Designing a minibinder against the helical face of SlyX

The surface covered by this binder is a long helical face of SlyX, a protein from Pseudomonadota. A stripe of leucine, isoleucine, methionine and valine runs along it, bordered by polar and charged side chains. The starting minibinder had 92 residues and laid two helices, joined by an acidic loop, along that stripe.

Target sequence: MSNIDELIQKQIDLETRMAFLEDTVDSLNTTVYRQNEQLTQLKQHNSQLKDQLKQVHEAIEAAPQDETPPHY

Starting binder: SRELARRLIERARARMRRIRRILARIARNIAQLAAQIADLDDDDDDDDDDDDVDAAAIRIGRPQIRLLQFIQSLLASDAGIIEQTIILLRQS

Here is the predicted structure of the unmutated complex.
């Protein structure tokens, strides 16, 4: 192959590899974005559950006790 | 011919601009993943349920960083080859 023909073939090979690598980066970027959204939603859900459990616990402790003693 | 060499140089420069854009995006993705992993390791929000979610996120995120770093190294090597190609085409 001539020197110029060899350079052309190297550039074609590079272009093919670049397209594959760019697609891989695009896929990873999308995956990372979705994983971050899921992580945020899970952490928010856990925080809401903890708040609900705290409210139930506080309601149980604040509930009036029967002031009338048992007859026994 | 000189016209062919000029066209090949223009194509190589376009590929170089594309590589630079991809490398910038990779650097941002790595920085975002690294910051997320660092936050999971440093800030312990709660002990129980968040620890399992945090451990899973770290286990998924670290291989993604390694893959991005590998791609970064391949593109840096490709940028070097493109620069060498431009030099040779200018000499012909």
């Amino acid at each position: 192959m001539s020197n110029i023909d060899e350079l052309i073939q190297k550039q074609i090979d590079l272009e093919t590899r670049m397209a594959f690598l760019e697609d891989t980066v695009d896929s990873l970027n999308t995956t990372v974005y979705r994983q971050n959204e899921q992580l945020t939603q899970l952490k928010q859900h856990n925080s809401q559950l903890k708040d609900q459990l705290k409210q139930v616990h506080e309601a149980i402790e604040a509930a009036p006790q029967d002031e009338t003693p048992p007859h026994y | 011919s000189r016209e062919l060499a000029r066209r090949l140089i223009e194509r190589a420069r376009a590929r170089m601009r594309r590589i630079r854009r991809i490398l910038a995006r990779i650097a941002r993705n790595i920085a975002q993943l690294a910051a997320q992993i660092a936050d999971l390791d440093d800030d312990d929000d709660d002990d129980d349920d968040d620890d399992d979610v945090d451990a899973a996120a770290i286990r998924i995120g670290r291989p993604q960083i390694r893959l991005l770093q590998f791609i970064q190294s391949l593109l840096a090597s490709d940028a070097g080859i493109i620069e060498q190609t431009i030099i040779l085409l200018r000499q012909s």

All structures and effects on binding described here were computed, not measured. Each design added substitutions to the parent sequence, meaning the best binder up to that point, and was compared with it. Substitutions always refer to the binder.

The first design was I26A+L33I+I81V, at positions that rested against the target's V25, V32 and L14, respectively. It came out far behind in the prediction. The binder could no longer be placed with confidence, leaving no new contacts to inspect. Shrinking or reshaping three hydrophobic side chains at once may have loosened the fit along the stripe.

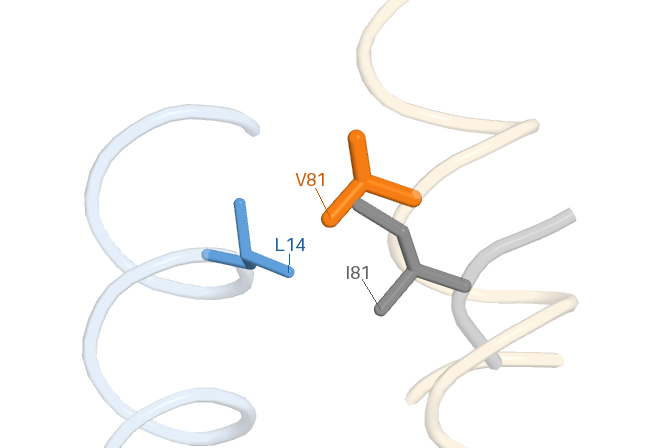
I81V beside target L14, with the old side chain in gray, the new one in orange and target residues in blue. Dashes in these pictures mark polar contacts in a single prediction; only those that persist from model to model count as bonds in the text.

In R15F+D78L, two charged residues became hydrophobic. Binder R15 had a hydrogen bond to target Q11, a salt bridge to E15 and contact with M18, while binder D78 touched target L14 and paired with R17. The predicted effect was strongly negative, and no reliable complex emerged. Lost charge pairing or poorly fitting side chains could be responsible, but the two substitutions could not be judged separately.

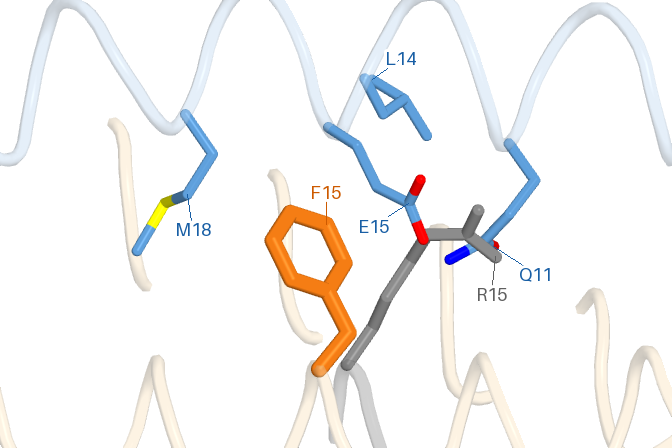
R15F with target Q11, L14, E15 and M18.

Next came R18Q+D46Y. Binder R18 lay against target M18 and formed a salt bridge with E22, whereas D46, in the binder's loop, had no lasting contact. The design came out about level in the prediction and was not kept. Glutamine still touched M18 and hydrogen-bonded to E22, so it plausibly did much of the arginine's job.

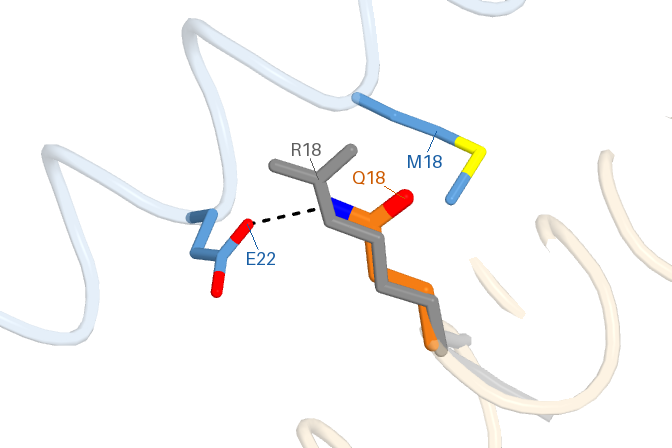
R18Q with target M18 and E22.

N29L+I60Q changed one residue in each helix. Binder N29 only grazed the target's own N29, and binder I60 was similarly marginal against target Q35. This pair was expected to enhance affinity, and it entered the parent sequence. The leucine settled against target L28 and N29, while the glutamine remained at the fringe of Q35. Extra hydrophobic packing at position 29 is the likelier explanation, although neither substitution was tested alone.

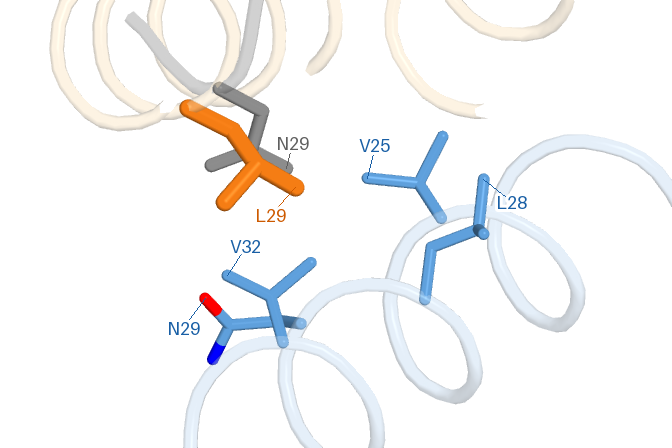
N29L with target V25, L28, N29 and V32.

I22F+R25E altered the first helix, where I22 touched target E22 and R25 formed salt bridges with target E22 and D26. The predicted effect was negative. Phenylalanine kept the E22 contact, but the new glutamate lost both salt bridges and sat near D26. Repulsion from this acidic patch probably contributed.

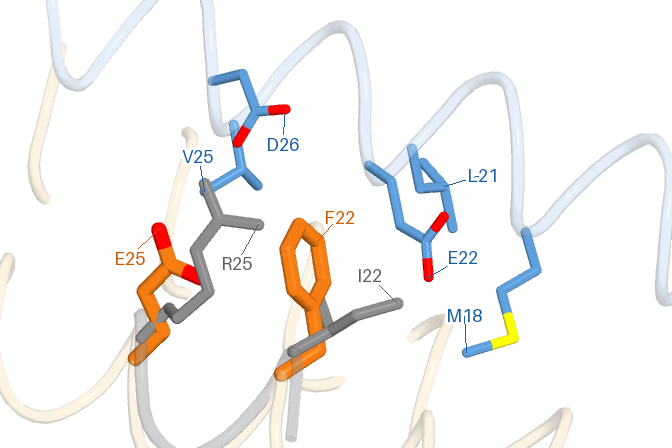
R25E and I22F with target M18, L21, E22, V25 and D26.

The following design was A12N+D48Q+D78Q. Binder A12 and D48 only brushed target Q11 and K50, respectively, while D78 met target L14 and R17. It came out behind in the prediction. The asparagine gained a hydrogen bond to Q11, position 48 had no steady partner, and the glutamine at 78 retained L14 but lost the salt bridge to R17. A bridge between binder D54 and target K43 also disappeared, so lost charge pairs may have outweighed the gains.

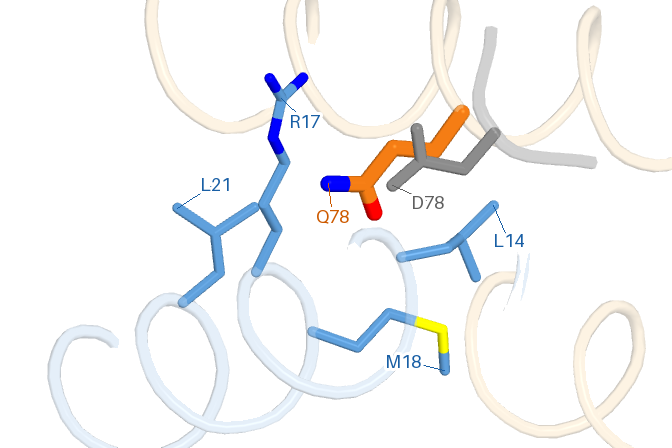
D78Q with target L14, R17, M18 and L21.

In I19L+Q36M+L88E, the original residues touched target M18, hydrogen-bonded to target N36 and leaned on target L7, in that order. The predicted effect was positive, and all three substitutions were carried forward. Positions 19 and 88 kept their partners, while the methionine exchanged a hydrogen bond for packing against target N36 and L39. Covering more of the hydrophobic stripe may have helped, though the gain belongs to the set as a whole.

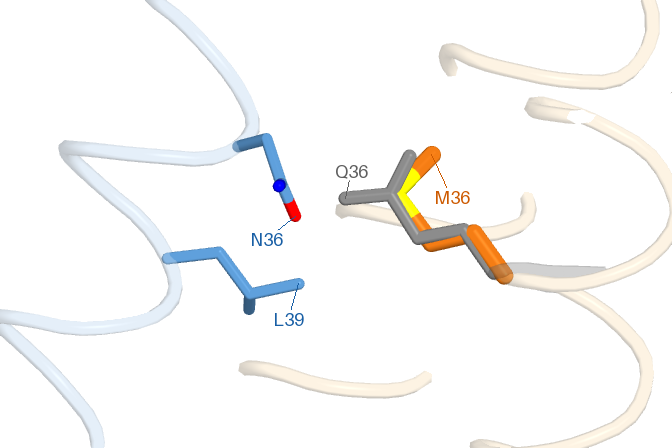
Q36M with target N36 and L39.

L68R+S92I replaced a second-helix leucine that contacted target L28, together with the binder's last residue, which had no regular partner. It was expected to reduce affinity sharply. No trustworthy binding arrangement was found. A reasonable guess is that arginine put a charge between the helices, where it would have been poorly solvated.

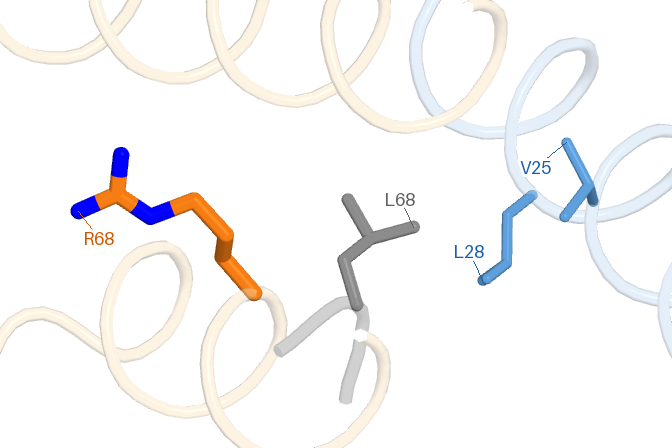
L68R with target V25 and L28.

Q60N+I81T+T85N lay entirely in the second helix. Binder Q60 by now hydrogen-bonded to target Q35, I81 touched target L14, and T85 contacted target L7 and Q11, with a hydrogen bond to the latter. The prediction put this design behind the parent sequence. The shorter side chain at 60 lost Q35, threonine at 81 still reached L14, and asparagine at 85 kept only L7. Lost hydrogen bonds, a more polar neighbor for L14, or both could account for the decline.

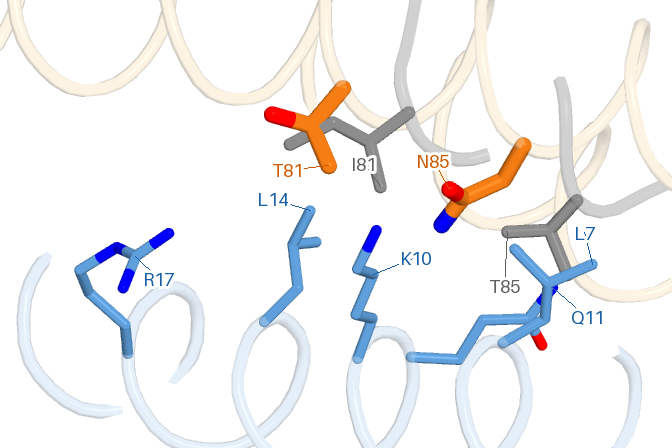
T85N and I81T with target L7, K10, Q11, L14 and R17.

With A12S+D47G, the substitutions fell on an alanine that skimmed target Q11 and a loop aspartate with no persistent contact. Predicted affinity was essentially unchanged, and the parent sequence stayed. Neither new residue engaged the target any further, which fits that result, although binder R25 lost its bridge to target E22.

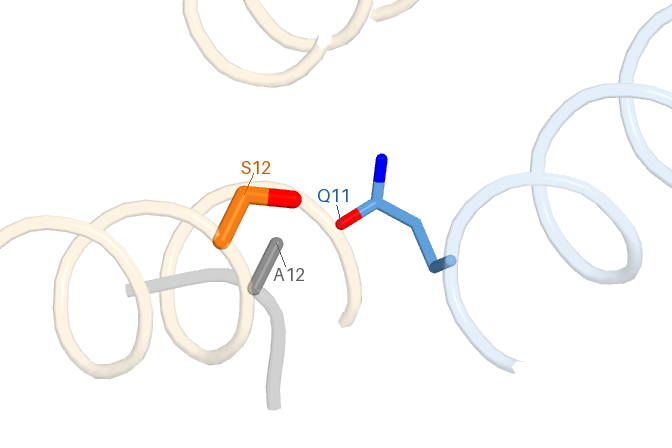
A12S with target Q11.

L8F+A57E enlarged two side chains. Binder L8 sat against target I8, and A57 made glancing contact with target L39. The pair was expected to reduce affinity. Phenylalanine still met I8, and the glutamate found no stable partner, so the contacts do not readily explain the loss.

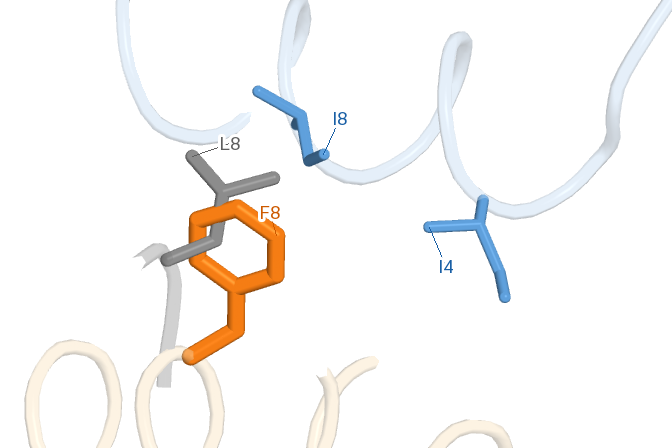
L8F with target I4 and I8.

R18H+E88Y changed the binder arginine that met target M18 and E22, and the glutamate that lay on target L7. The predicted effect was roughly neutral, so neither substitution was retained. Histidine touched M18 and hydrogen-bonded to E22, while tyrosine kept L7 and added a hydrogen bond to target N3. As with glutamine earlier, a hydrogen bond from position 18 seemed able to stand in for the salt bridge.

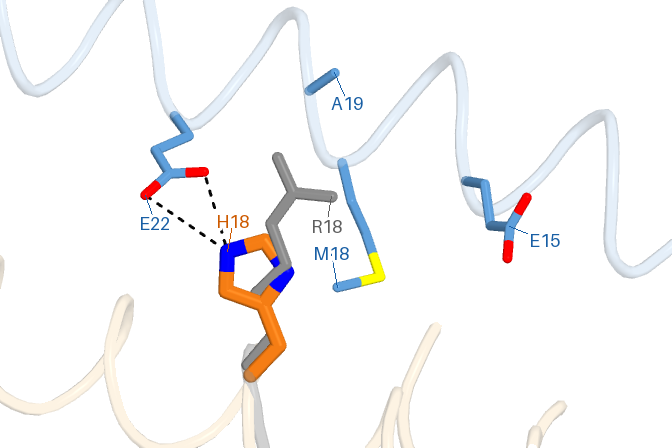
R18H with target E15, M18, A19 and E22.

Then came R25T+Q32I. Binder R25 bridged to target E22 and D26 and touched V25, while binder Q32 had no steady contact. This design came out ahead in the prediction and became the parent sequence. Threonine nestled against target V25 and N29, and isoleucine reached target V32, Y33 and N36. Binder I22 and L29 also gained contacts. The broader packing apparently more than repaid the lost salt bridges. This suggests that the earlier I22F+R25E suffered more from repulsion or the bulky ring than from the absence of arginine.

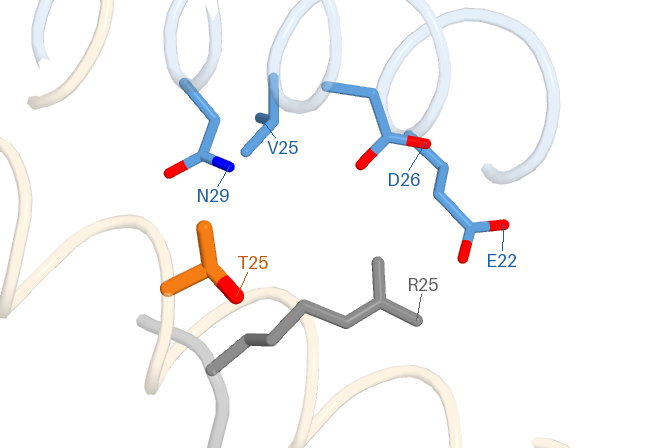
R25T with target E22, V25, D26 and N29.

In R15S+I82H, the outgoing arginine hydrogen-bonded to target Q11 and paired with E15, and the isoleucine rested on target L14. Little change in affinity was expected, and the design was set aside. Both new residues hydrogen-bonded to Q11, and histidine preserved the L14 contact. The E15 bridge and the contacts of binder T85 were lost, perhaps offset by new packing from binder L4 and L8 near the target's N-terminus.

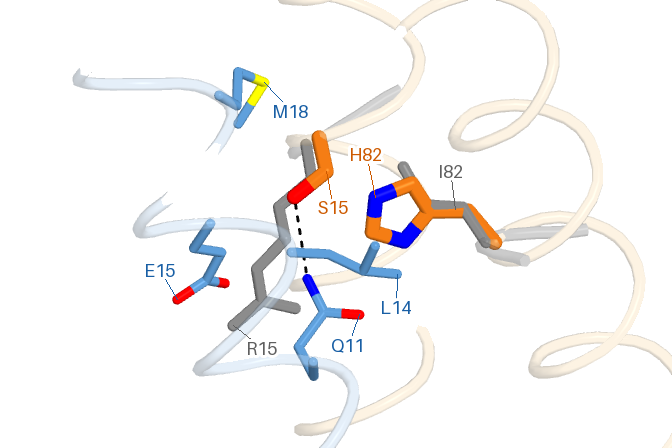
R15S and I82H with target Q11, L14, E15 and M18.

R15S+T85N combined two previously seen substitutions, at residues that shared target Q11 and separately contacted target E15 and L7. It came out about even in the prediction, leaving the parent sequence in place. Serine again bonded to Q11, asparagine held only L7, and binder R11 picked up target Q11 and E15. That neighboring arginine may have compensated. T85N was evidently tolerable here, so it need not have caused the earlier decline of Q60N+I81T+T85N.

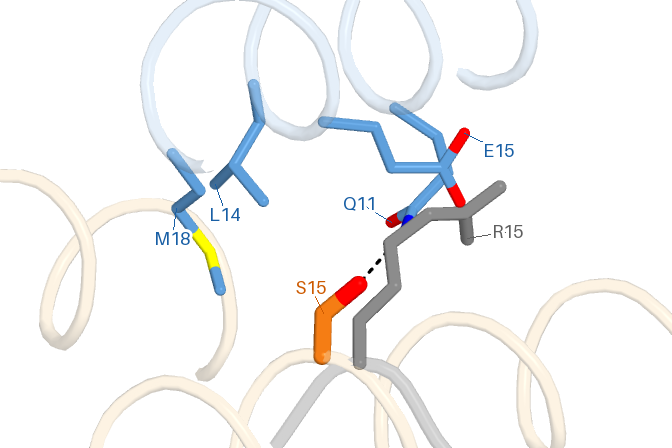
R15S with target Q11, L14, E15 and M18.

R15P+L19I replaced the same arginine, partner to target Q11 and E15, and restored the original isoleucine beside target M18. The predicted effect was large and negative. Both new residues touched M18, but the polar contacts at 15 vanished, binder T85 lost target Q11, and binder E88 lost target L7. Since serine had been tolerated at 15, the likely problem was proline's backbone, which cannot donate the hydrogen bond that a helix needs.

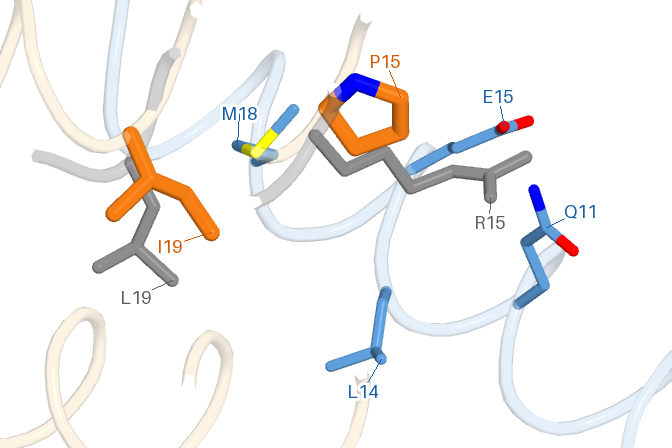
R15P and L19I with target Q11, L14, E15 and M18.

The best design overall therefore carried I19L+R25T+N29L+Q32I+Q36M+I60Q+L88E. It came out far ahead of the starting binder in the prediction, with a confidently modelled interface.

Final binder: SRELARRLIERARARMRRLRRILATIARLIAILAAMIADLDDDDDDDDDDDDVDAAAIRQGRPQIRLLQFIQSLLASDAGIIEQTIIELRQS

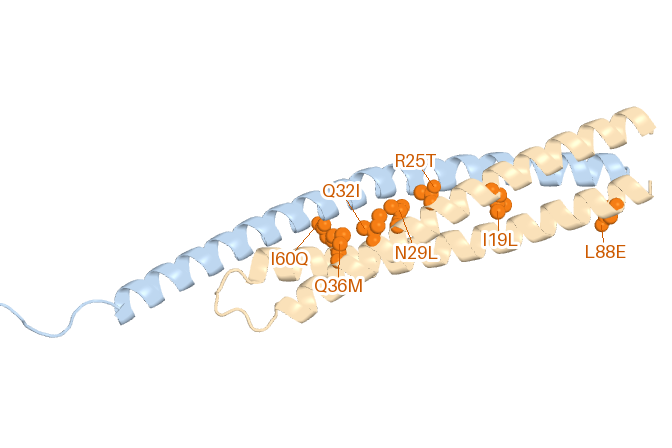
The final complex, with the target in pale blue, the binder in pale orange and side chains that differ from the start as orange spheres.

Against SlyX, the predictions favor continuous hydrophobic coverage from both binder helices. In the first, L8, L19, I22, I26 and L33 followed the target from I8 to V32. In the second, L67, L68, I71, L74, L75, I81, I82 and L89 ran back from target L28 to L7. Every improved design included a polar-to-hydrophobic substitution at binder position 29, 32 or 36, where leucine, isoleucine and methionine covered the target from L28 to L39.

Along the polar border, the predictions favor keeping binder D78 opposite target R17, though it was only ever replaced alongside other residues. Other salt bridges looked optional: binder positions 15 and 18 accepted other hydrogen-bonding side chains, 25 accepted threonine, and 88 took varied chemistry. Judging from these combined substitutions, the things to avoid are an acid facing target E22 and D26, a charge at binder position 68, smaller or more polar side chains at 26 and 81, and proline within a helix. All three designs that introduced phenylalanine also fell behind, so the predictions lean toward aliphatic side chains that extend the packing along the stripe.